# Fitting a minibinder to an archaeal protease

On intracellular protease 1 from Archaea, our binder covers a surface of loops and helices, where hydrophobic side chains lie among acidic and basic ones. The binder is a 76-residue helical protein that initially makes contact through its second helix.

Target sequence: MAKALFVISPGMFRDEELFHTKEELEDAGIETHIASLRKGEFMGRLGGRAVADISVSEAIAANYDVVIFVGGPGVTQHGLPENPAVLKLAKDANSKCKVLAAICAGPKILAAAGVVKGKKVTVFPDEGYIALIKKMGGNYTASHLEVDNKLVTADGPEAAHDFGRKIAELLS

Starting binder: MTREERKEVFYRAVDELKARLKALKRRRPGSEGVYELFMELYRLDNMAVELIEEGGTEEEKREFRRRVEETLALAQ

Predicted complex (target, then binder):
């Protein structure tokens, strides 16, 4: 059974990006787990509740087939792209997981971790986010969903179902 | 950008998106047009969240929330 680790900000994650992606993976028989900067129950931007029973500092990328960085305003508000444990997890997932994935603001984390060089990447179409992708060597494509080998990125909540389905496809 | 500059950008974005939504009442967008509309609404909401988190008076925070809600109502 494939295993997936979602990484969410400790509050203000984008509800659709977690819950719709999670739904698609679970419908495909993939076991799902949630990590954040700390363990606890956190509320998304729209009030959805999620329990992170793993901290990113405890997470071991090799135990998962995919690590998925969820977006939302909390990514920037809680400093995920500047957090050493988050960046280490992204780097480890890039080398050790079958799939590495990020949606909306999530690709900022991948860019900050240095794992987008030479790869096709999309992101929420914010000028600053796009600039960071390009600065770190990523090839921004403006797609709603983008796949480059094992790297899956998507631009926001409206892509969450397609994002989850693509991840499940790559794990099958 | 400074906070004042970001407030100006937010209010301009509200006006622009309201105008787009009113224009759409005369013409139906395709599926890509609907997608783009949702992305702009998410952008507007994110701007408001950031401005509210930075502080300001309760009246200012209420105004940011109100402007987002008004814009969303035009999208229905």
């Amino acid at each position: 059974m494939a295993k997936a680790l979602f990484v969410i900000s400790p509050g203000m994650f984008r509800d659709e990006e977690l819950f719709h992606t999670k739904e698609e993976l679970e419908d495909a028989g993939i076991e799902t787990h949630i990590a954040s900067l700390r363990k606890g129950e956190f509320m998304g931007r729209l009030g959805g509740r999620a329990v992170a029973d793993i901290s990113v500092s405890e997470a071991i990328a090799a135990n998962y087939d995919v690590v998925i960085f969820v977006g939302g305003p909390g990514v920037t508000q809680h400093g995920l792209p500047e957090n050493p444990a988050v960046l280490k997890l992204a780097k480890d997932a890039n080398s050790k997981c079958k799939v590495l994935a990020a949606i909306c603001a999530g690709p900022k984390i991948l860019a900050a971790a240095g794992v987008v060089k030479g790869k096709k990447v999309t992101v929420f179409p914010d000028e600053g986010y796009i600039a960071l992708i390009k600065k770190m060597g990523g090839n921004y494509t403006a797609s709603h969903l983008e796949v480059d080998n094992k790297l899956v990125t998507a631009d926001g909540p409206e892509a969450a179902h397609d994002f989850g389905r693509k991840i499940a496809e790559l794990l099958s | 950008m400074t906070r004042e500059e970001r407030k100006e950008v937010f209010y301009r974005a509200v006006d622009e998106l309201k105008a787009r939504l009113k224009a759409l009442k005369r013409r139906r967008p395709g599926s890509e047009g609907v997608y783009e509309l949702f992305m702009e609404l998410y952008r507007l909401d994110n701007m408001a969240v950031e401005l509210i988190e930075e502080g300001g008076t309760e009246e200012e925070k209420r105004e940011f929330r109100r402007r987002v809600e008004e814009t969303l109502a035009l999208a229905q």

All structures and binding changes here are computed, not measured. Each candidate is built from, and compared with, the best design so far, called the working design.

## 1. Y35R, F38L, M39I

On binder helix 2, Tyr35 lies against the target's His144, Asp155 and Glu158, hydrogen-bonding to Asp155. Phe38 meets target Glu158, and Met39 covers target Phe124, Pro125 and Asp155. For binding, these substitutions are predicted to be harmful.

The candidate cannot be placed reliably, so blame is hard to assign.

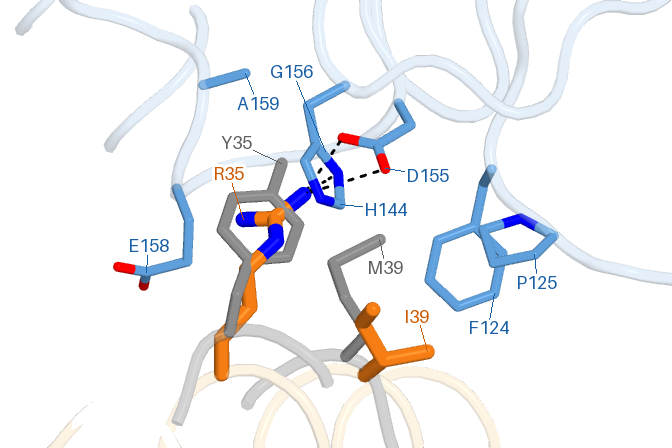
Y35R and M39I near target Phe124, His144 and Asp155, with old side chains gray, new ones orange and target residues blue. Throughout, dashed lines are the polar contacts of just the one model drawn; some don't hold up in repeat predictions, and the text doesn't count them.

## 2. Y11F, Y35R

Binder Tyr11, on helix 1, has no lasting target contact, while Tyr35 bonds to target Asp155. Predicted affinity falls below the working design's.

The pose is again uncertain. Y35R, shared with the previous candidate, is the natural suspect.

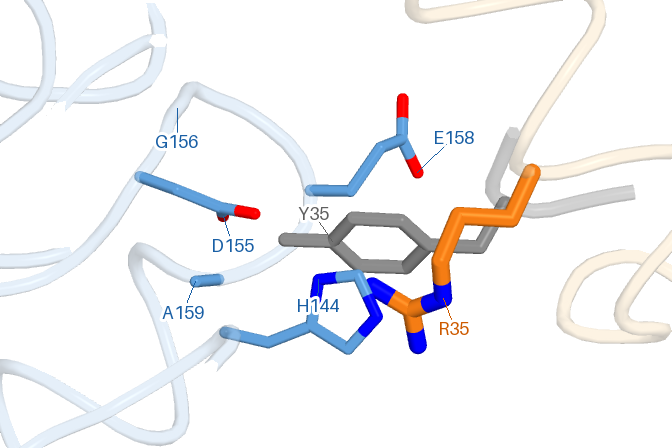
Y35R beside target His144, Asp155 and Glu158.

## 3. Y11F, F38L, V49F

Binder Val49, on helix 2, touches target Met12, Arg45 and Pro73. Phe38 rests on target Glu158, and Tyr11 has no regular partner. Given these substitutions, the model expects improved binding, and this becomes the working design.

Leu38 keeps its predecessor's contact, while Phe49 reaches target Met12 and Gln77. Binder Glu32 and Tyr42 gain packing on target His144 and Arg14 respectively, though Glu53 leaves target Gln77. The overall fit may be closer, but no single substitution can claim the credit.

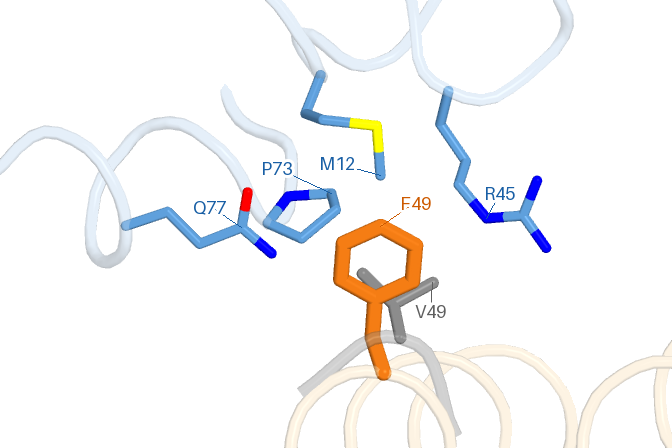
V49F among target Met12, Arg45, Pro73 and Gln77.

## 4. E36I, D45S, F49L

On helix 2, binder Asp45 forms a salt bridge with target Arg45, Phe49 touches target Met12 and Gln77, and Glu36 makes no consistent contact. The predicted effect on binding is very harmful.

No dependable pose emerges. Serine cannot supply aspartate's charge, which may explain part of the loss.

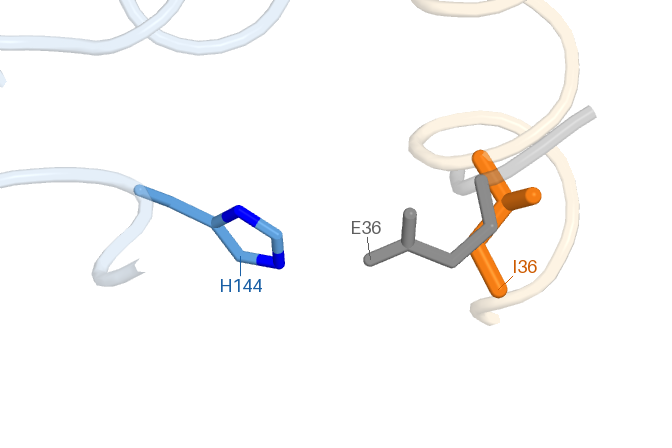
E36I near target His144, laid onto the earlier design's pose.

## 5. E32N, D45Y

Binder Glu32 hydrogen-bonds to target His144, and Asp45 pairs with target Arg45. Computed affinity drops sharply.

The binder's placement is unclear. Both substitutions remove a negative charge, plausibly weakening two separate polar anchors.

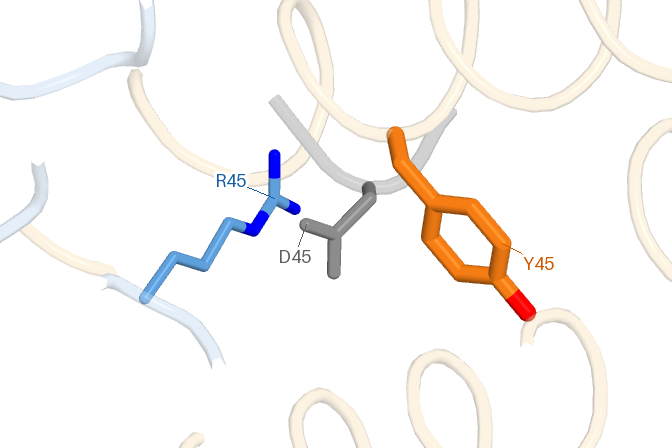
D45Y beside target Arg45.

## 6. Y35R, N46Y, G55E

Binder Tyr35 now hydrogen-bonds to target His144 and Asp155. Asn46, on helix 2, grazes target Pro73, Phe124 and Tyr129, while loop residue Gly55 has no stable contact. The model expects diminished binding.

Arg35 holds target His144 but loses Asp155 and Glu158. Tyr46 bonds to the backbone of target Gly72 and packs against Pro73, Cys104 and Phe124, and binder Glu53 pairs with target Arg45. These additions apparently fail to offset the losses around position 35.

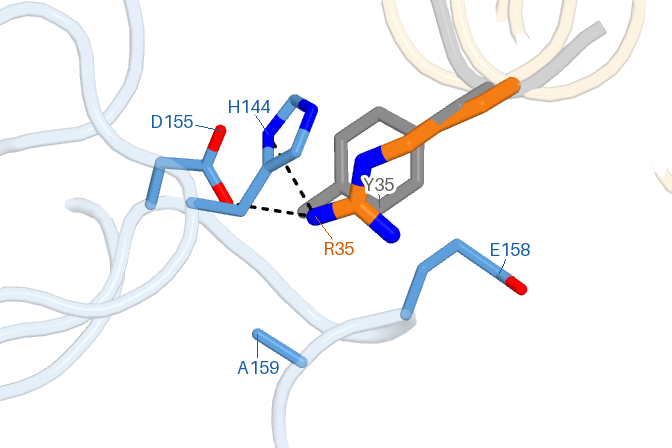
Y35R with target His144, Asp155 and Glu158.

## 7. E36K, M39G

Binder Met39 rests on target Phe124, Pro125 and Asp155, whereas Glu36 lacks a steady partner. For binding, this pair is predicted to be severely harmful.

There is no trustworthy pose to inspect. Glycine removes the packing side chain and tends to destabilize helices, and either could matter.

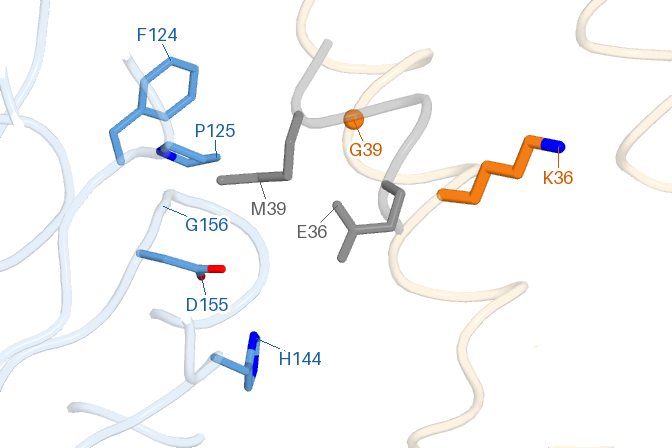
M39G and E36K near target Phe124, Pro125, His144 and Asp155.

## 8. Y35S, Y42A, N46E

Binder Tyr42, midway along helix 2, touches target Arg14, Phe124 and Pro157 and hydrogen-bonds to Glu158. Tyr35 bonds to target His144 and Asp155, while Asn46 only brushes the surface. Modelled affinity is greatly diminished.

The model cannot settle on a pose. Shrinking both tyrosines probably sacrifices broad packing and hydrogen bonds together.

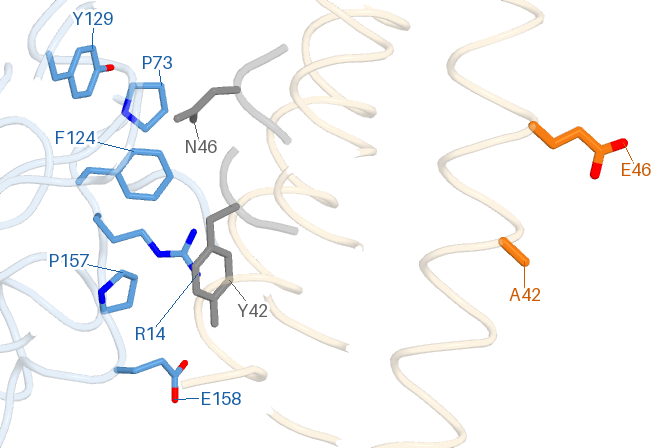
Y42A and N46E near target Arg14, Phe124 and Glu158, laid onto the earlier design's pose.

## 9. Y35R, F49H, R62E

Binder Tyr35 spans target His144, Asp155 and Glu158, and Phe49 meets target Met12 and Gln77. Arg62, on helix 3, has no persistent contact. Given these changes, weaker binding is expected.

Arg35 retains only packing on target His144. His49 touches target Met12 and Arg45, and binder Glu69 pairs with that arginine. Despite its complementary charge, Arg35 forms no salt bridge, suggesting that this acidic patch prefers tyrosine's shape.

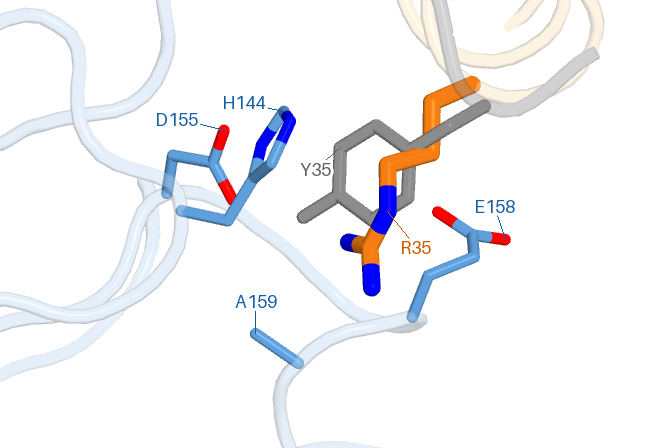
Y35R near target His144, Asp155 and Glu158.

## 10. E36L, N46M

Binder Glu36 has no regular partner, and Asn46 skims target Pro73, Phe124 and Tyr129. For binding, the pair is predicted to be highly beneficial, and both enter the working design.

Met46 packs against target Pro73, and Leu36 grazes target His144. Helix 1 also engages: binder Phe11 packs on target Arg45, while Asp15 and Lys18 form salt bridges with target Arg45 and Glu16 respectively. Flexible, nonpolar methionine plausibly suits the proline ring, though its effect cannot be separated from leucine's.

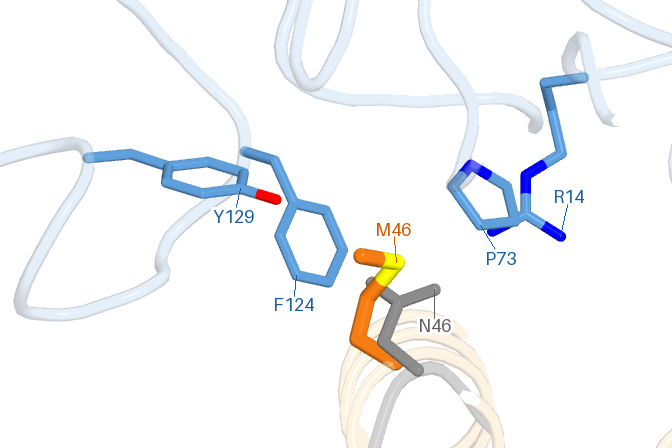
N46M among target Arg14, Pro73, Phe124 and Tyr129.

## 11. E32R, Y35R, L36E

All three binder residues touch target His144, Leu36 only lightly, and Tyr35 also bonds to target Asp155. Predicted affinity falls far below the working design's.

Arg32 and Glu36 find no lasting contact, Arg35 touches only target Glu158, and the newly gained helix 1 contacts vanish. Losing hold of target His144 may shift the whole binder.

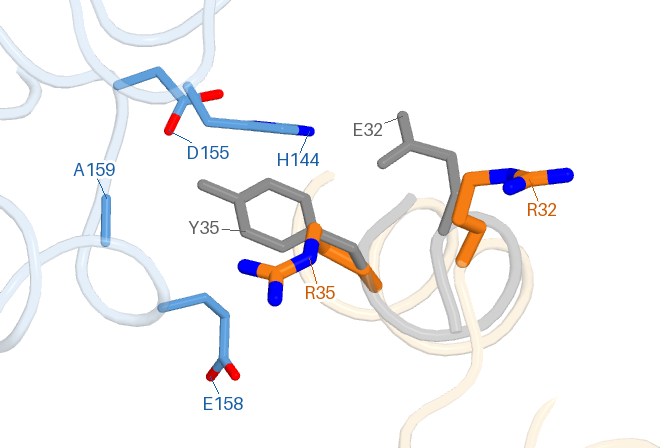
Y35R and E32R near target His144, Asp155 and Glu158.

## 12. F11D, K22Y

On helix 1, binder Phe11 lies against target Met12 and Arg45, and Lys22 forms a salt bridge with target Glu158. The model expects essentially unaltered binding, so the working design stays.

Asp11 pairs with target Arg45 as binder Asp15 loses that bridge, and binder Lys7 brings a like charge near the arginine. Tyr22 packs against target Glu158 and hydrogen-bonds to it. Gains and losses seem to cancel.

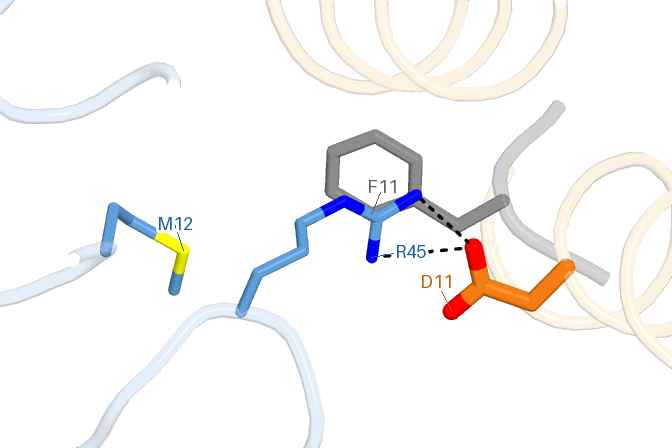
F11D beside target Met12 and Arg45.

## 13. D15P, K22R, F49H

Binder Asp15 and Lys22 pair with target Arg45 and Glu158 respectively, while Phe49 covers target Met12, Pro73 and Gln77. The computed effect on binding is very harmful.

The pose is unresolved. Proline may be the main problem, since it removes a charge and can distort helix 1.

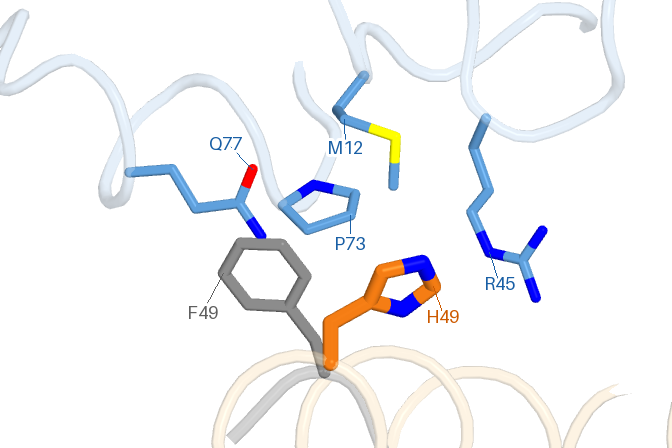
F49H among target Met12, Arg45, Pro73 and Gln77.

## 14. Y35R, F49D, A75Y

Binder Tyr35 bonds to target Asp155, Phe49 covers target Met12 and Pro73, and Ala75 on helix 3 has no steady contact. Predicted affinity is much reduced.

No reliable complex results. Beyond the loss of tyrosine, placing a charge against nonpolar side chains is probably costly.

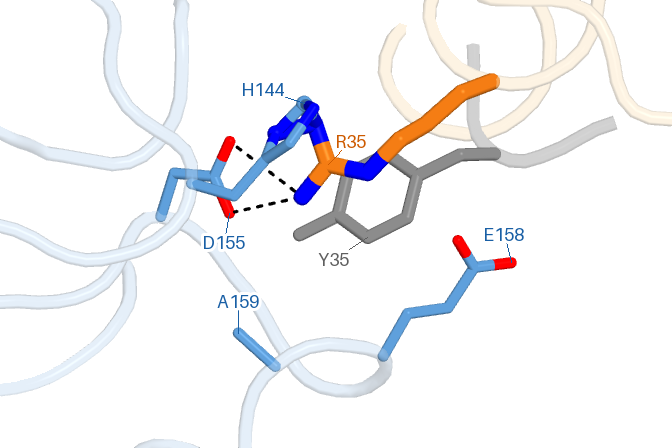
Y35R alongside target His144, Asp155 and Glu158.

## 15. K22R, Y35L

Binder Lys22 and Tyr35 both contact target Glu158, and the tyrosine also meets target His144 and Asp155. Given this pair, the model expects far weaker binding.

The arrangement is uncertain. K22R preserves charge, so suspicion leans toward leucine, which lacks tyrosine's ring and hydroxyl. However, K22R also appears in candidate 13 and cannot be cleared.

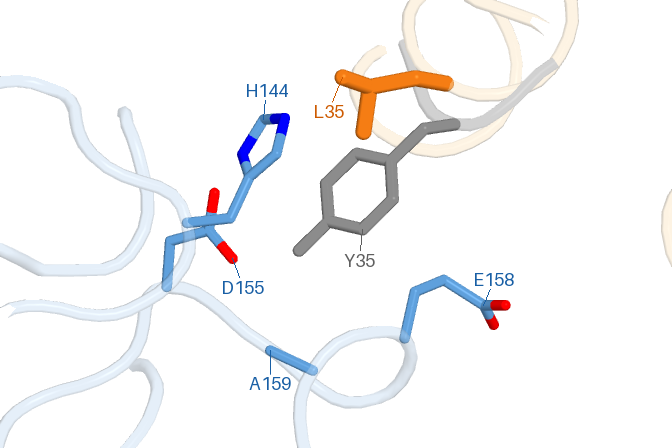
Y35L near target His144, Asp155 and Glu158, laid onto the earlier design's pose.

## 16. F11Y, R43F, D45Y

On helix 2, binder Arg43 lies against target Phe124 and Pro125, bonding to the proline's backbone, and Asp45 bridges target Arg14 and Arg45. Phe11 touches target Met12 and Arg45. For binding, the set is predicted to be strongly harmful.

No convincing pose appears. Phenylalanine cannot donate arginine's hydrogen bond, nor can tyrosine replace the salt bridges, so lost polar pairing is a likely cause.

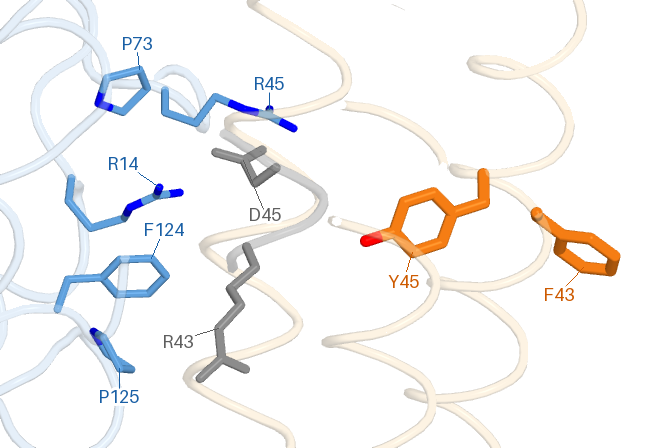
R43F and D45Y near target Arg14, Arg45, Phe124 and Pro125, laid onto the earlier design's pose.

## 17. K25H, F49V

Binder Lys25, on helix 1, forms a salt bridge with target Glu158, and Phe49 touches target Met12, Pro73 and Gln77. Predicted affinity improves over the working design, and both substitutions are kept.

His25 hydrogen-bonds to target Glu158, and Val49 retains target Met12 and Pro73. Binder Met46 adds target Gly72 and Phe124, while Met39 trades target Phe124 and Asp155 for Glu158. This repacking may underlie the gain, and valine's return suggests that position 49 can do without a ring.

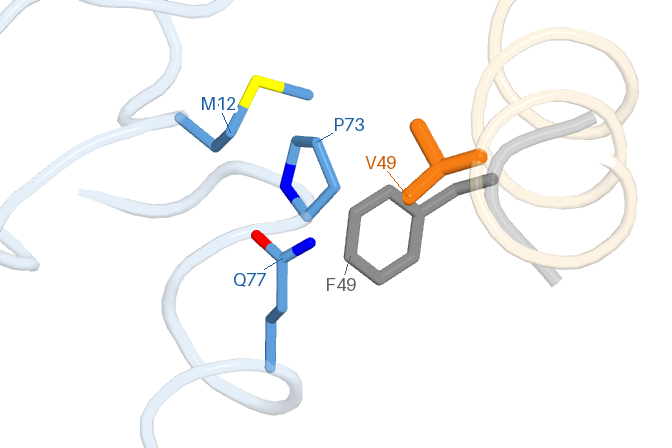
F49V beside target Met12, Pro73 and Gln77.

## What this target wants

Candidate 17 is the best design overall, carrying Y11F, K25H, E36L, F38L and N46M. Its interface is confidently modelled, and its predicted binding is far better than the starting design's.

Final binder: MTREERKEVFFRAVDELKARLKALHRRRPGSEGVYLLLMELYRLDMMAVELIEEGGTEEEKREFRRRVEETLALAQ

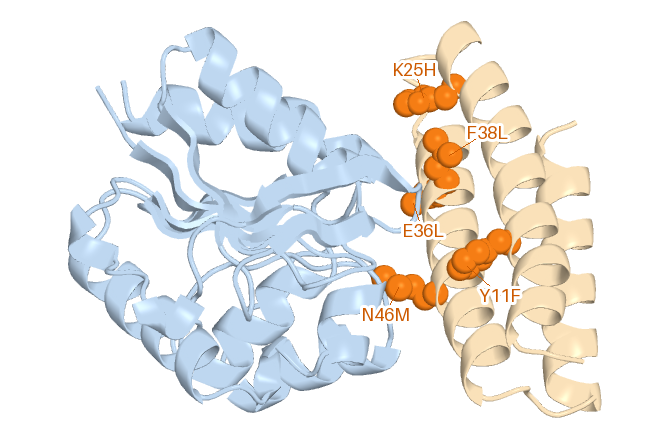
The final complex, with the target pale blue, the binder pale orange and side chains that differ from the start as orange spheres.

Because substitutions always come in groups here, single-position preferences are inferences. The predictions favor a helix 2 built around binder Tyr35 and Tyr42, whose rings pack while they hydrogen-bond to target Asp155 and Glu158 respectively. They also favor nonpolar side chains at binder positions 39, 46 and 49, covering target Pro125, Phe124, Pro73 and Met12, and possibly at 36.

Around that core, the model prefers matched polar partners: binder Glu32 for target His144, Arg43 for the target's Pro125 backbone, and Asp45 for target Arg14 and Arg45. Helix 1 adds an acid facing target Arg45, a base facing Glu16, and basic or hydrogen-bonding groups facing Glu158.

The predictions disfavor candidates that put glycine or proline into the contacting helices, or that remove the binder's acids at 32 and 45. Every candidate replacing binder Tyr35 is also predicted to bind worse, even when arginine offers the acidic patch an opposite charge.